The target was the ancillary SecYEG translocon subunit from a Gammaproteobacteria bacterium.

Target sequence: MSDYLSDEEQSEQLKKWWDENWKSLVGGVSLAIAAVVGWNQYQSYTVERSESAANAYQSYTNARIAGQPVEDLLAEIDDEHSKTSYQIFSLLYRAKDSVTESDWHAALGYFDTAISLTNDPRLLDLIWLRKARIQFQLESLDESLVTLGRIKGVGFKVGVSELTGDIHRSRNDNAQAAEAYQAGIDSANDSTTTVMLKLKLSSLGIDP

Starting nanobody, numbered sequentially along the chain: EVQLVESGGGLVQAGGSLRLSCVASGITVSRKALAWYRQPPGNERDWVATIGYGETDYADSVKGRFTVSRDNAKNTLYLQMNSLEPEDTATYYCWDVYRDIWGQGTLVTVSS

Folding the sequences together gives this model.
Amino acid sequence: MSDYLSDEEQSEQLKKWWDENWKSLVGGVSLAIAAVVGWNQYQSYTVERSESAANAYQSYTNARIAGQPVEDLLAEIDDEHSKTSYQIFSLLYRAKDSVTESDWHAALGYFDTAISLTNDPRLLDLIWLRKARIQFQLESLDESLVTLGRIKGVGFKVGVSELTGDIHRSRNDNAQAAEAYQAGIDSANDSTTTVMLKLKLSSLGIDP
Amino acid sequence: EVQLVESGGGLVQAGGSLRLSCVASGITVSRKALAWYRQPPGNERDWVATIGYGETDYADSVKGRFTVSRDNAKNTLYLQMNSLEPEDTATYYCWDVYRDIWGQGTLVTVSS
Repeated sequence: MSDYLSDEEQSEQLKKWWDENWKSLVGGVSLAIAAVVGWNQYQSYTVERSESAANAYQSYTNARIAGQPVEDLLAEIDDEHSKTSYQIFSLLYRAKDSVTESDWHAALGYFDTAISLTNDPRLLDLIWLRKARIQFQLESLDESLVTLGRIKGVGFKVGVSELTGDIHRSRNDNAQAAEAYQAGIDSANDSTTTVMLKLKLSSLGIDP
Repeated sequence: EVQLVESGGGLVQAGGSLRLSCVASGITVSRKALAWYRQPPGNERDWVATIGYGETDYADSVKGRFTVSRDNAKNTLYLQMNSLEPEDTATYYCWDVYRDIWGQGTLVTVSS
């Protein structure tokens, strides 16, 4: 009757296998549990942090639209949510509000802070273009022109060309202004984006 | 046809100097915004410097070491690079800002 020895032999082999492998099995299960717990804690942390920053930003934008005081809300964003996309967006709104109040230097300060905080090349090109426009308003024409050199995004060529033309026109260099406006017209994929460029080009009074 | 042609790249030891040239044809370099960009191996193009009428601006990483200038008689833009570091190794491009015209680039290799 081999079944009796087979049963006892099977039980001892199971015990031996467990004794040799239980540390690996328990270690593997423990690592899996730790990975799940760690992942859940990471997910909870990132969701709570993102929700907290989003809520602070929402409170700010709501108060801004309502004309309510924003100073404490902005302080919360700057102190508690620094370097988030929401802090960057709040800086862009602060710059816009400064422009509306003709506080050009405050607008530049907010743009410079936003530039220091973002690595997104499209957002950087947008902020650089807005900065160059403020420098133009300040009659810092050559500074505006060099700021435009930082902008390489093809989606900004029309805007860069228009401002370049405006800078040259303000310096009474109508030949260079016309060249810049024409380059913007030539780069556009949509004729509706070039209406202002064509008007500005024709206003120079340069005959063909 | 508007063209920008870079030259002056090469191998240089750390602490050394190079002067890059960008010869323009079809445009004048005077009274234009022109820029230098660089592309380190395996990376995107990074802004280095821009010159307008007289104002210049530099990336923080090159301030005090690099100088952009132009020679209107030769229709040429220059980049003087001093105190070169291995991190300055890149292909350097001259760029016409509003026309979005790039040169072919010139390679600078800085050995340690």

All structures and binding effects here are computed estimates that only experiments could confirm.

For the first variant, p.Val97Asn in CDR3, predicted affinity declined sharply. The valine had rested against the target's Gly149, and with asparagine no reliable binding pose emerged. Glycine leaves a helix's backbone exposed for close packing, which probably suited a compact hydrocarbon better than an amide needing hydrogen-bond partners. The starting design remained the baseline.

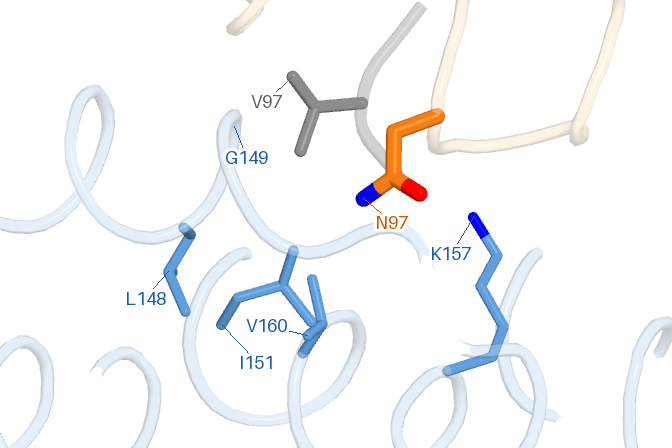
The p.Val97Asn swap near Leu148 and Gly149, with the old side chain in gray, the new one in orange and target residues in blue. These views use one predicted model apiece and draw its polar contacts as dashes; the text follows the consensus of the predictions, so the two can differ.

Round two evaluated p.Tyr98Asp, also in CDR3. This binder was predicted to bind far more weakly than the baseline and was dropped. The tyrosine had lain against the target's Thr164, Glu179 and Ala180. The variant could not be placed with confidence, but aspartate would offer little nonpolar surface and could put a negative charge near Glu179.

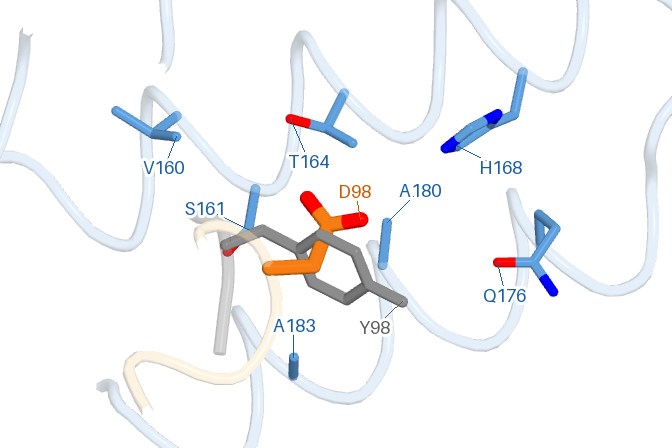
The p.Tyr98Asp variant laid onto the earlier pose, with target Thr164, His168 and Ala180.

In the presence of p.Asp100Tyr, further along CDR3, modelled binding appeared greatly enhanced. The aspartate had touched only the target's Lys157, forming a salt bridge. Tyrosine spread across Lys152, Gly153, Val154, Lys157 and Val160 and hydrogen-bonded to the Gly153 backbone, while the binder's Tyr98 gained a backbone hydrogen bond to target Ser161. Covering this loop and the adjoining helix was apparently worth more than the ion pair. This became the baseline.

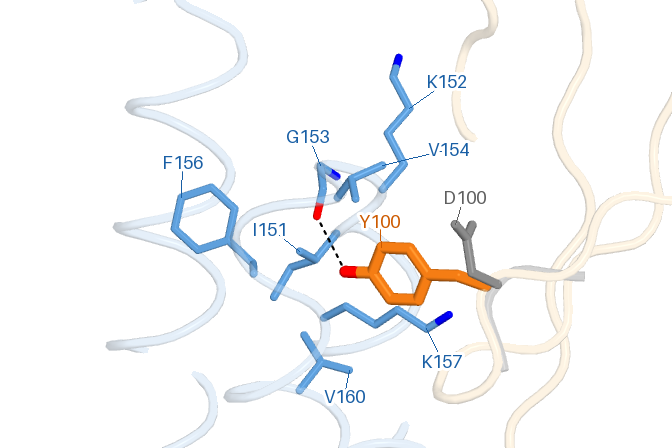
The p.Asp100Tyr swap beside target Lys152, Gly153, Val154, Lys157 and Val160.

With p.Ala33Leu introduced in CDR1, computed affinity fell steeply, so the alanine stayed. Its methyl group had sat against the target's Leu145. A larger hydrophobic residue can look attractive opposite a leucine, but this variant yielded no trustworthy pose. My guess is that there was no room for it.

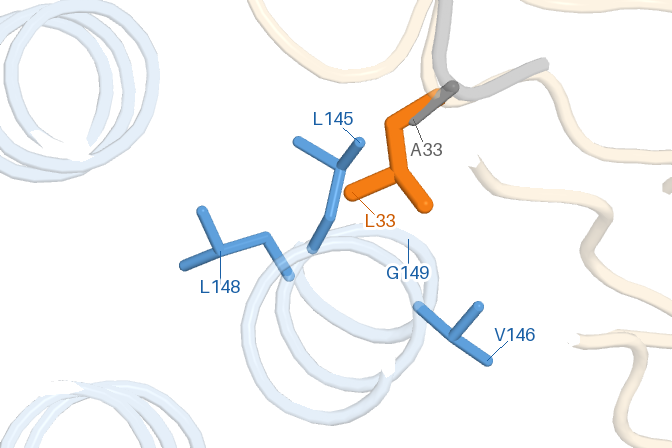
The p.Ala33Leu variant laid onto the earlier pose, facing target Leu145, Val146 and Gly149.

The CDR3 pair p.Val97Thr/p.Tyr100Glu, compared with the baseline, produced much looser predicted binding and was discarded. Val97 had been touching the target's Leu148 and Gly149, and Tyr100 had covered the patch around Gly153. No dependable pose was found for the variant. Both swaps made a packing side chain more polar, and either or both could have been responsible.

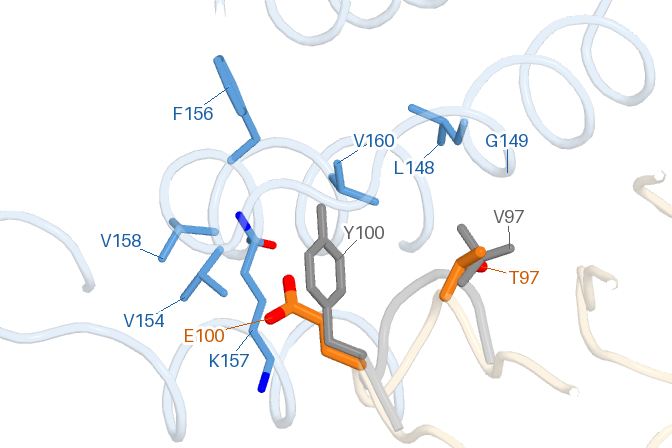
The p.Val97Thr/p.Tyr100Glu variant laid onto the earlier pose, near target Leu148, Gly149, Val154 and Lys157.

For the CDR3 variant p.Arg99Tyr, predicted affinity declined, and the arginine was kept. It had formed a salt bridge with the target's Glu179 and a backbone hydrogen bond to Lys157, whereas tyrosine only leaned on Ala183. The binder's Tyr98 also traded its contacts with target Ser161, Glu179 and Ala183 for His168, and Tyr100 gained a hydrogen bond to the backbone of target Ile151. Those gains seemingly did not make up for the lost charge pairing and the disturbance to the loop.

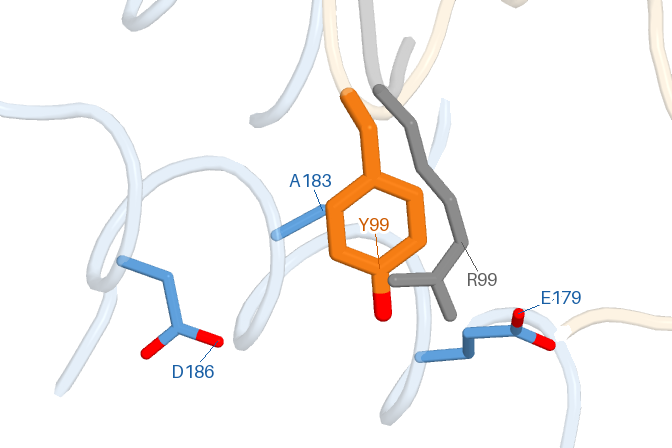
The p.Arg99Tyr swap near target Glu179, Ala183 and Asp186.

Next came p.Thr50Val in CDR2. This binder was expected to bind far more weakly than the baseline and went no further. The threonine had packed against the target's Val146 and Gly149, and the nearly same-sized valine gave no convincing pose. The hydroxyl may have mattered, but the contacts did not explain so large a loss.

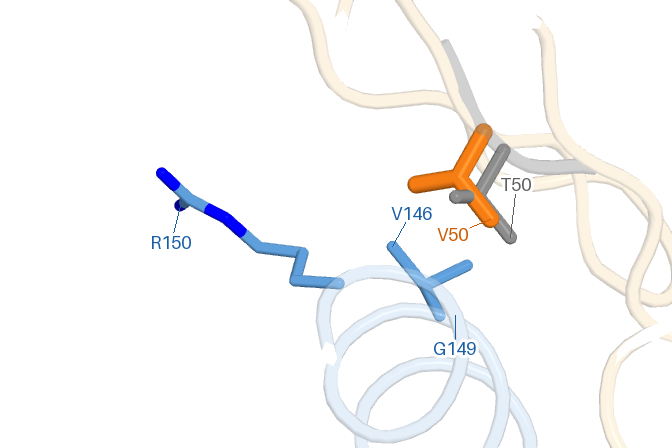
The p.Thr50Val swap opposite target Val146, Gly149 and Arg150.

In the presence of p.Ser30Asp/p.Glu55Ser, predicted binding appeared enhanced. Position 30, in CDR1, made no consistent target contact before or after. In CDR2, Glu55 had held the target's Asp142 through a backbone hydrogen bond while sitting close to the like-charged Glu143. Serine kept that bond, added another to Asp142 and removed the unfavorable charge, and the binder's Tyr53 picked up target Ile167. That makes the serine the likelier contributor, though neither swap was tested alone. Both entered the baseline.

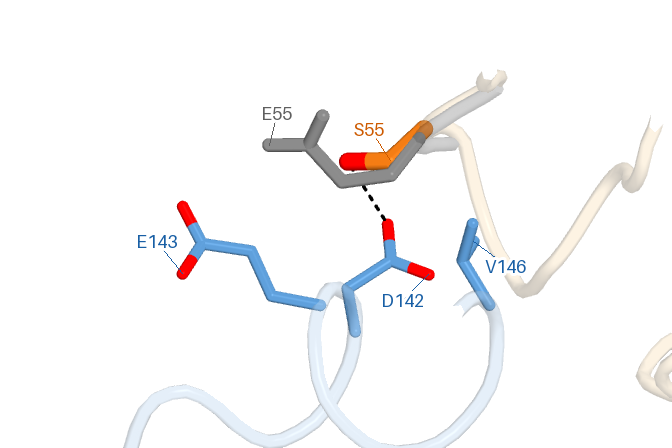
The p.Glu55Ser swap beside target Asp142, Glu143 and Val146.

With p.Tyr98Leu introduced in CDR3, modelled affinity rose. In the baseline, the tyrosine had packed on the target's Thr164 and Ala180. Leucine kept both and also reached Ser161, Glu179 and Ala183, although the binder's Asp57 lost touch with target Val146. Taken with the aspartate result, this suggested that the groove between these helices favored nonpolar bulk, with a branched chain fitting better than the flat ring. The leucine was carried forward.

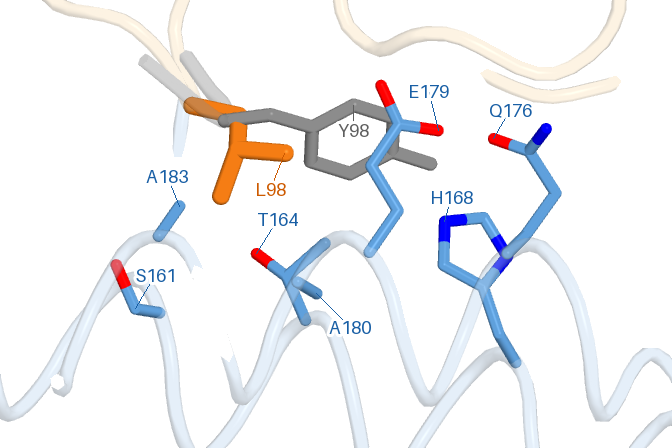
The p.Tyr98Leu swap among target Ser161, Thr164, Glu179, Ala180 and Ala183.

The CDR1 swap p.Arg31Lys produced predicted binding roughly equivalent to the baseline's. Lysine preserved the salt bridge to the target's Asp173 and packed against Asp173 and Gln176, while the neighboring binder residue Lys32 lost its hydrogen bond to Gln176. Either positive side chain seemed adequate, and the baseline kept its arginine.

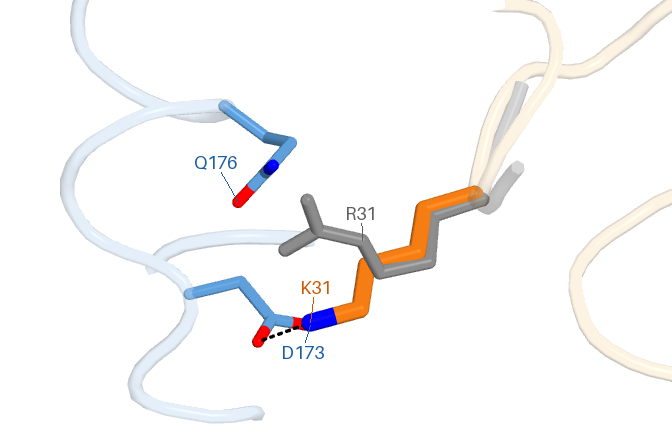
The p.Arg31Lys swap next to target Asp173 and Gln176.

For the double CDR3 variant p.Val97Leu/p.Leu98Phe, computed affinity declined sharply, leaving the baseline unchanged. Val97 had fitted against the target's Leu148 and Gly149, and Leu98 into the groove by Thr164 and Ala180. The variant had no well-defined pose. Enlarging adjacent residues may have crowded the interface even though both stayed hydrophobic, but their separate effects are unknown.

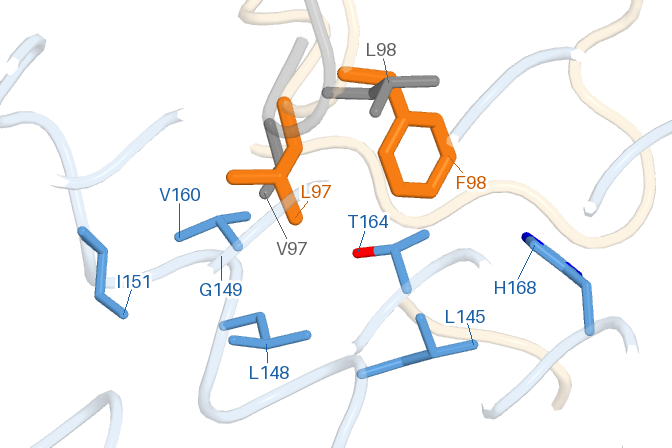
The p.Val97Leu/p.Leu98Phe swaps near target Leu148, Gly149, Thr164 and His168.

Round twelve evaluated p.Tyr53Arg in CDR2. This binder was predicted to bind much more weakly than the baseline and was set aside. The tyrosine had nestled among the target's Asp142, Leu145, Ile167, His168 and Arg171, hydrogen-bonding to His168. Arginine kept the backbone bond to Asp142 and found a salt bridge with Asp173, but lost Ile167 and His168 and brought its charge close to Arg171. The binder's Lys32 also let go of target Gln176. Poorer packing and repulsion probably outweighed the new ion pair.

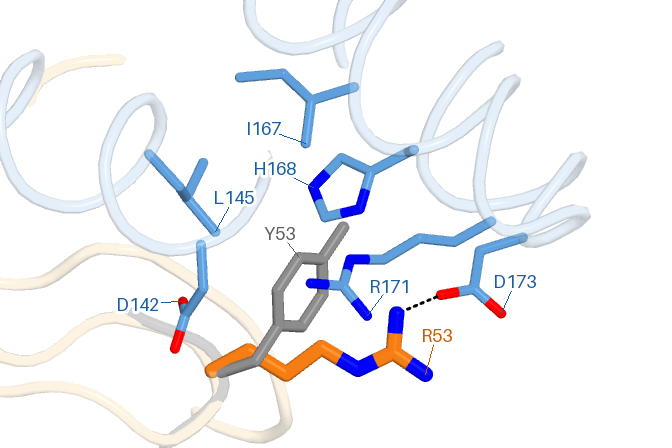
The p.Tyr53Arg swap among target Leu145, His168, Arg171 and Asp173.

In the presence of p.Val97His, back in CDR3, modelled binding appeared diminished. Histidine retained the valine's contacts with the target's Leu148 and Gly149, reached Val160 and hydrogen-bonded to Thr164. However, the binder's framework Tyr37 lost its hydrogen bond to the Gly149 backbone. The ring may have nudged the surfaces apart, so that extra contacts did not mean a better fit. Valine stayed.

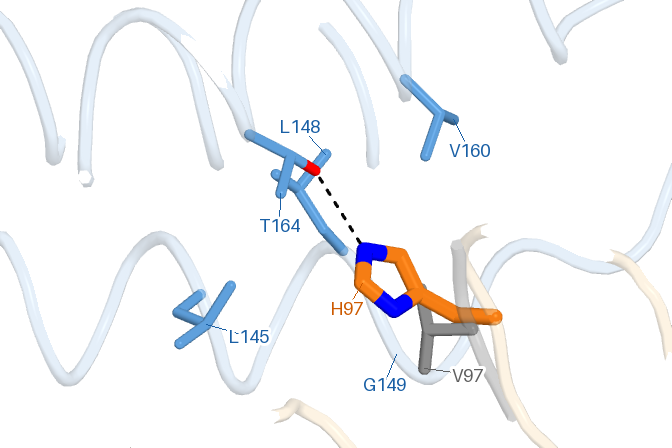
The p.Val97His swap near target Leu148, Gly149, Val160 and Thr164.

With p.Tyr100Asn introduced in CDR3, predicted affinity fell, and the tyrosine was retained. Its ring had covered the target's Lys152, Gly153, Val154 and Lys157, with a hydrogen bond to the Gly153 backbone. Asparagine only grazed Val154 and Lys157, and the binder's Tyr37 lost its bond to the backbone of target Arg150. Like the original aspartate, it was probably too short and polar to cover this patch.

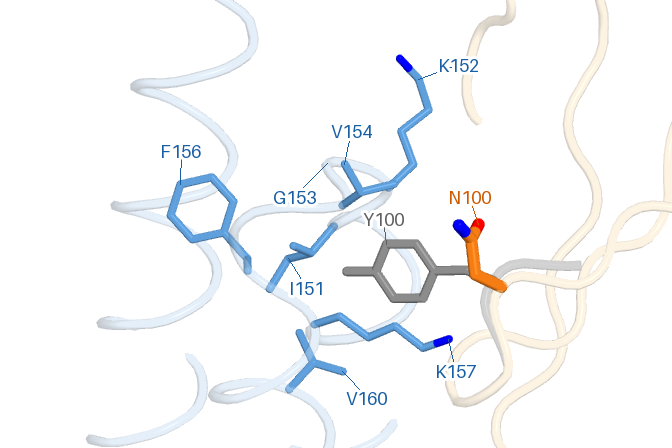
The p.Tyr100Asn swap beside target Lys152, Gly153, Val154 and Lys157.

The CDR1 swap p.Lys32Asn, compared with the baseline, produced about the same computed binding. The lysine had made a hydrogen bond to the target's Gln176 and a salt bridge to Glu179, while asparagine merely brushed His168. The binder's Tyr100 regained contact with target Val160. The lysine's bonds may have contributed little, perhaps because Arg99 of the binder already paired with Glu179. The swap was not adopted.

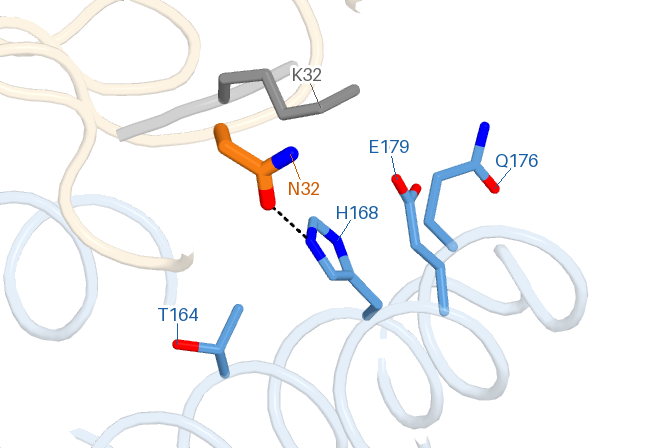
The p.Lys32Asn swap near target His168, Gln176 and Glu179.

For the CDR2 variant p.Tyr53Trp, predicted affinity declined. Tryptophan kept the backbone bond to the target's Asp142 and packed on His168 and Arg171, but lost the tyrosine's packing with Asp142, Leu145 and Ile167 and its hydrogen bond to His168. The binder's Arg99 also stopped packing against target Glu179. As with arginine, the site seemed to miss tyrosine's particular shape and hydroxyl, so the baseline stood.

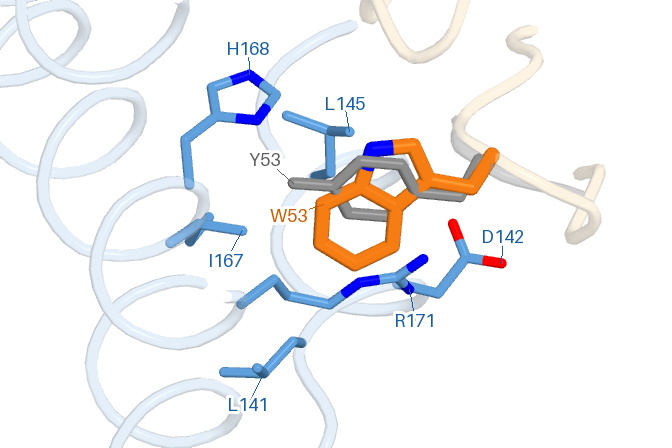
The p.Tyr53Trp swap among target Asp142, Leu145, Ile167, His168 and Arg171.

The best design overall was the baseline from round nine, carrying p.Ser30Asp/p.Glu55Ser/p.Tyr98Leu/p.Asp100Tyr. It had a confidently modelled interface and was predicted to bind far better than the start.

Final sequence: EVQLVESGGGLVQAGGSLRLSCVASGITVDRKALAWYRQPPGNERDWVATIGYGSTDYADSVKGRFTVSRDNAKNTLYLQMNSLEPEDTATYYCWDVLRYIWGQGTLVTVSS

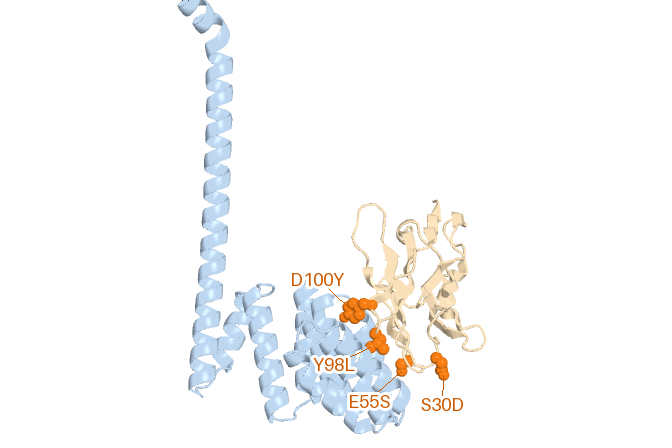
The whole final complex, with the target in pale blue, the binder in pale orange and side chains that differ from the start as orange spheres.

For this target, the predictions favored a close fit along the helix from Leu145 to Arg150, supplied by the binder's small Ala33, Thr50 and Val97 and flanked by the unvaried framework residues Tyr37 and Trp47. Around that core, they favored tyrosine at binder position 100 over the target's Gly153 loop, leucine at 98 between target Thr164 and Ala180, and tyrosine at 53 against target Leu145 and His168. A positive residue at binder position 99 suited target Glu179, and a small neutral hydrogen-bonding residue at 55 probably suited target Asp142 and Glu143. Binder position 31 accepted either arginine or lysine, and 32 could give up its charge.

The predictions argued against extra bulk at binder positions 33 and 97, valine at 50, short polar side chains at 97, 98 and 100, and arginine or tryptophan at 53. They also disfavored giving up well-fitted packing for the sake of a salt bridge.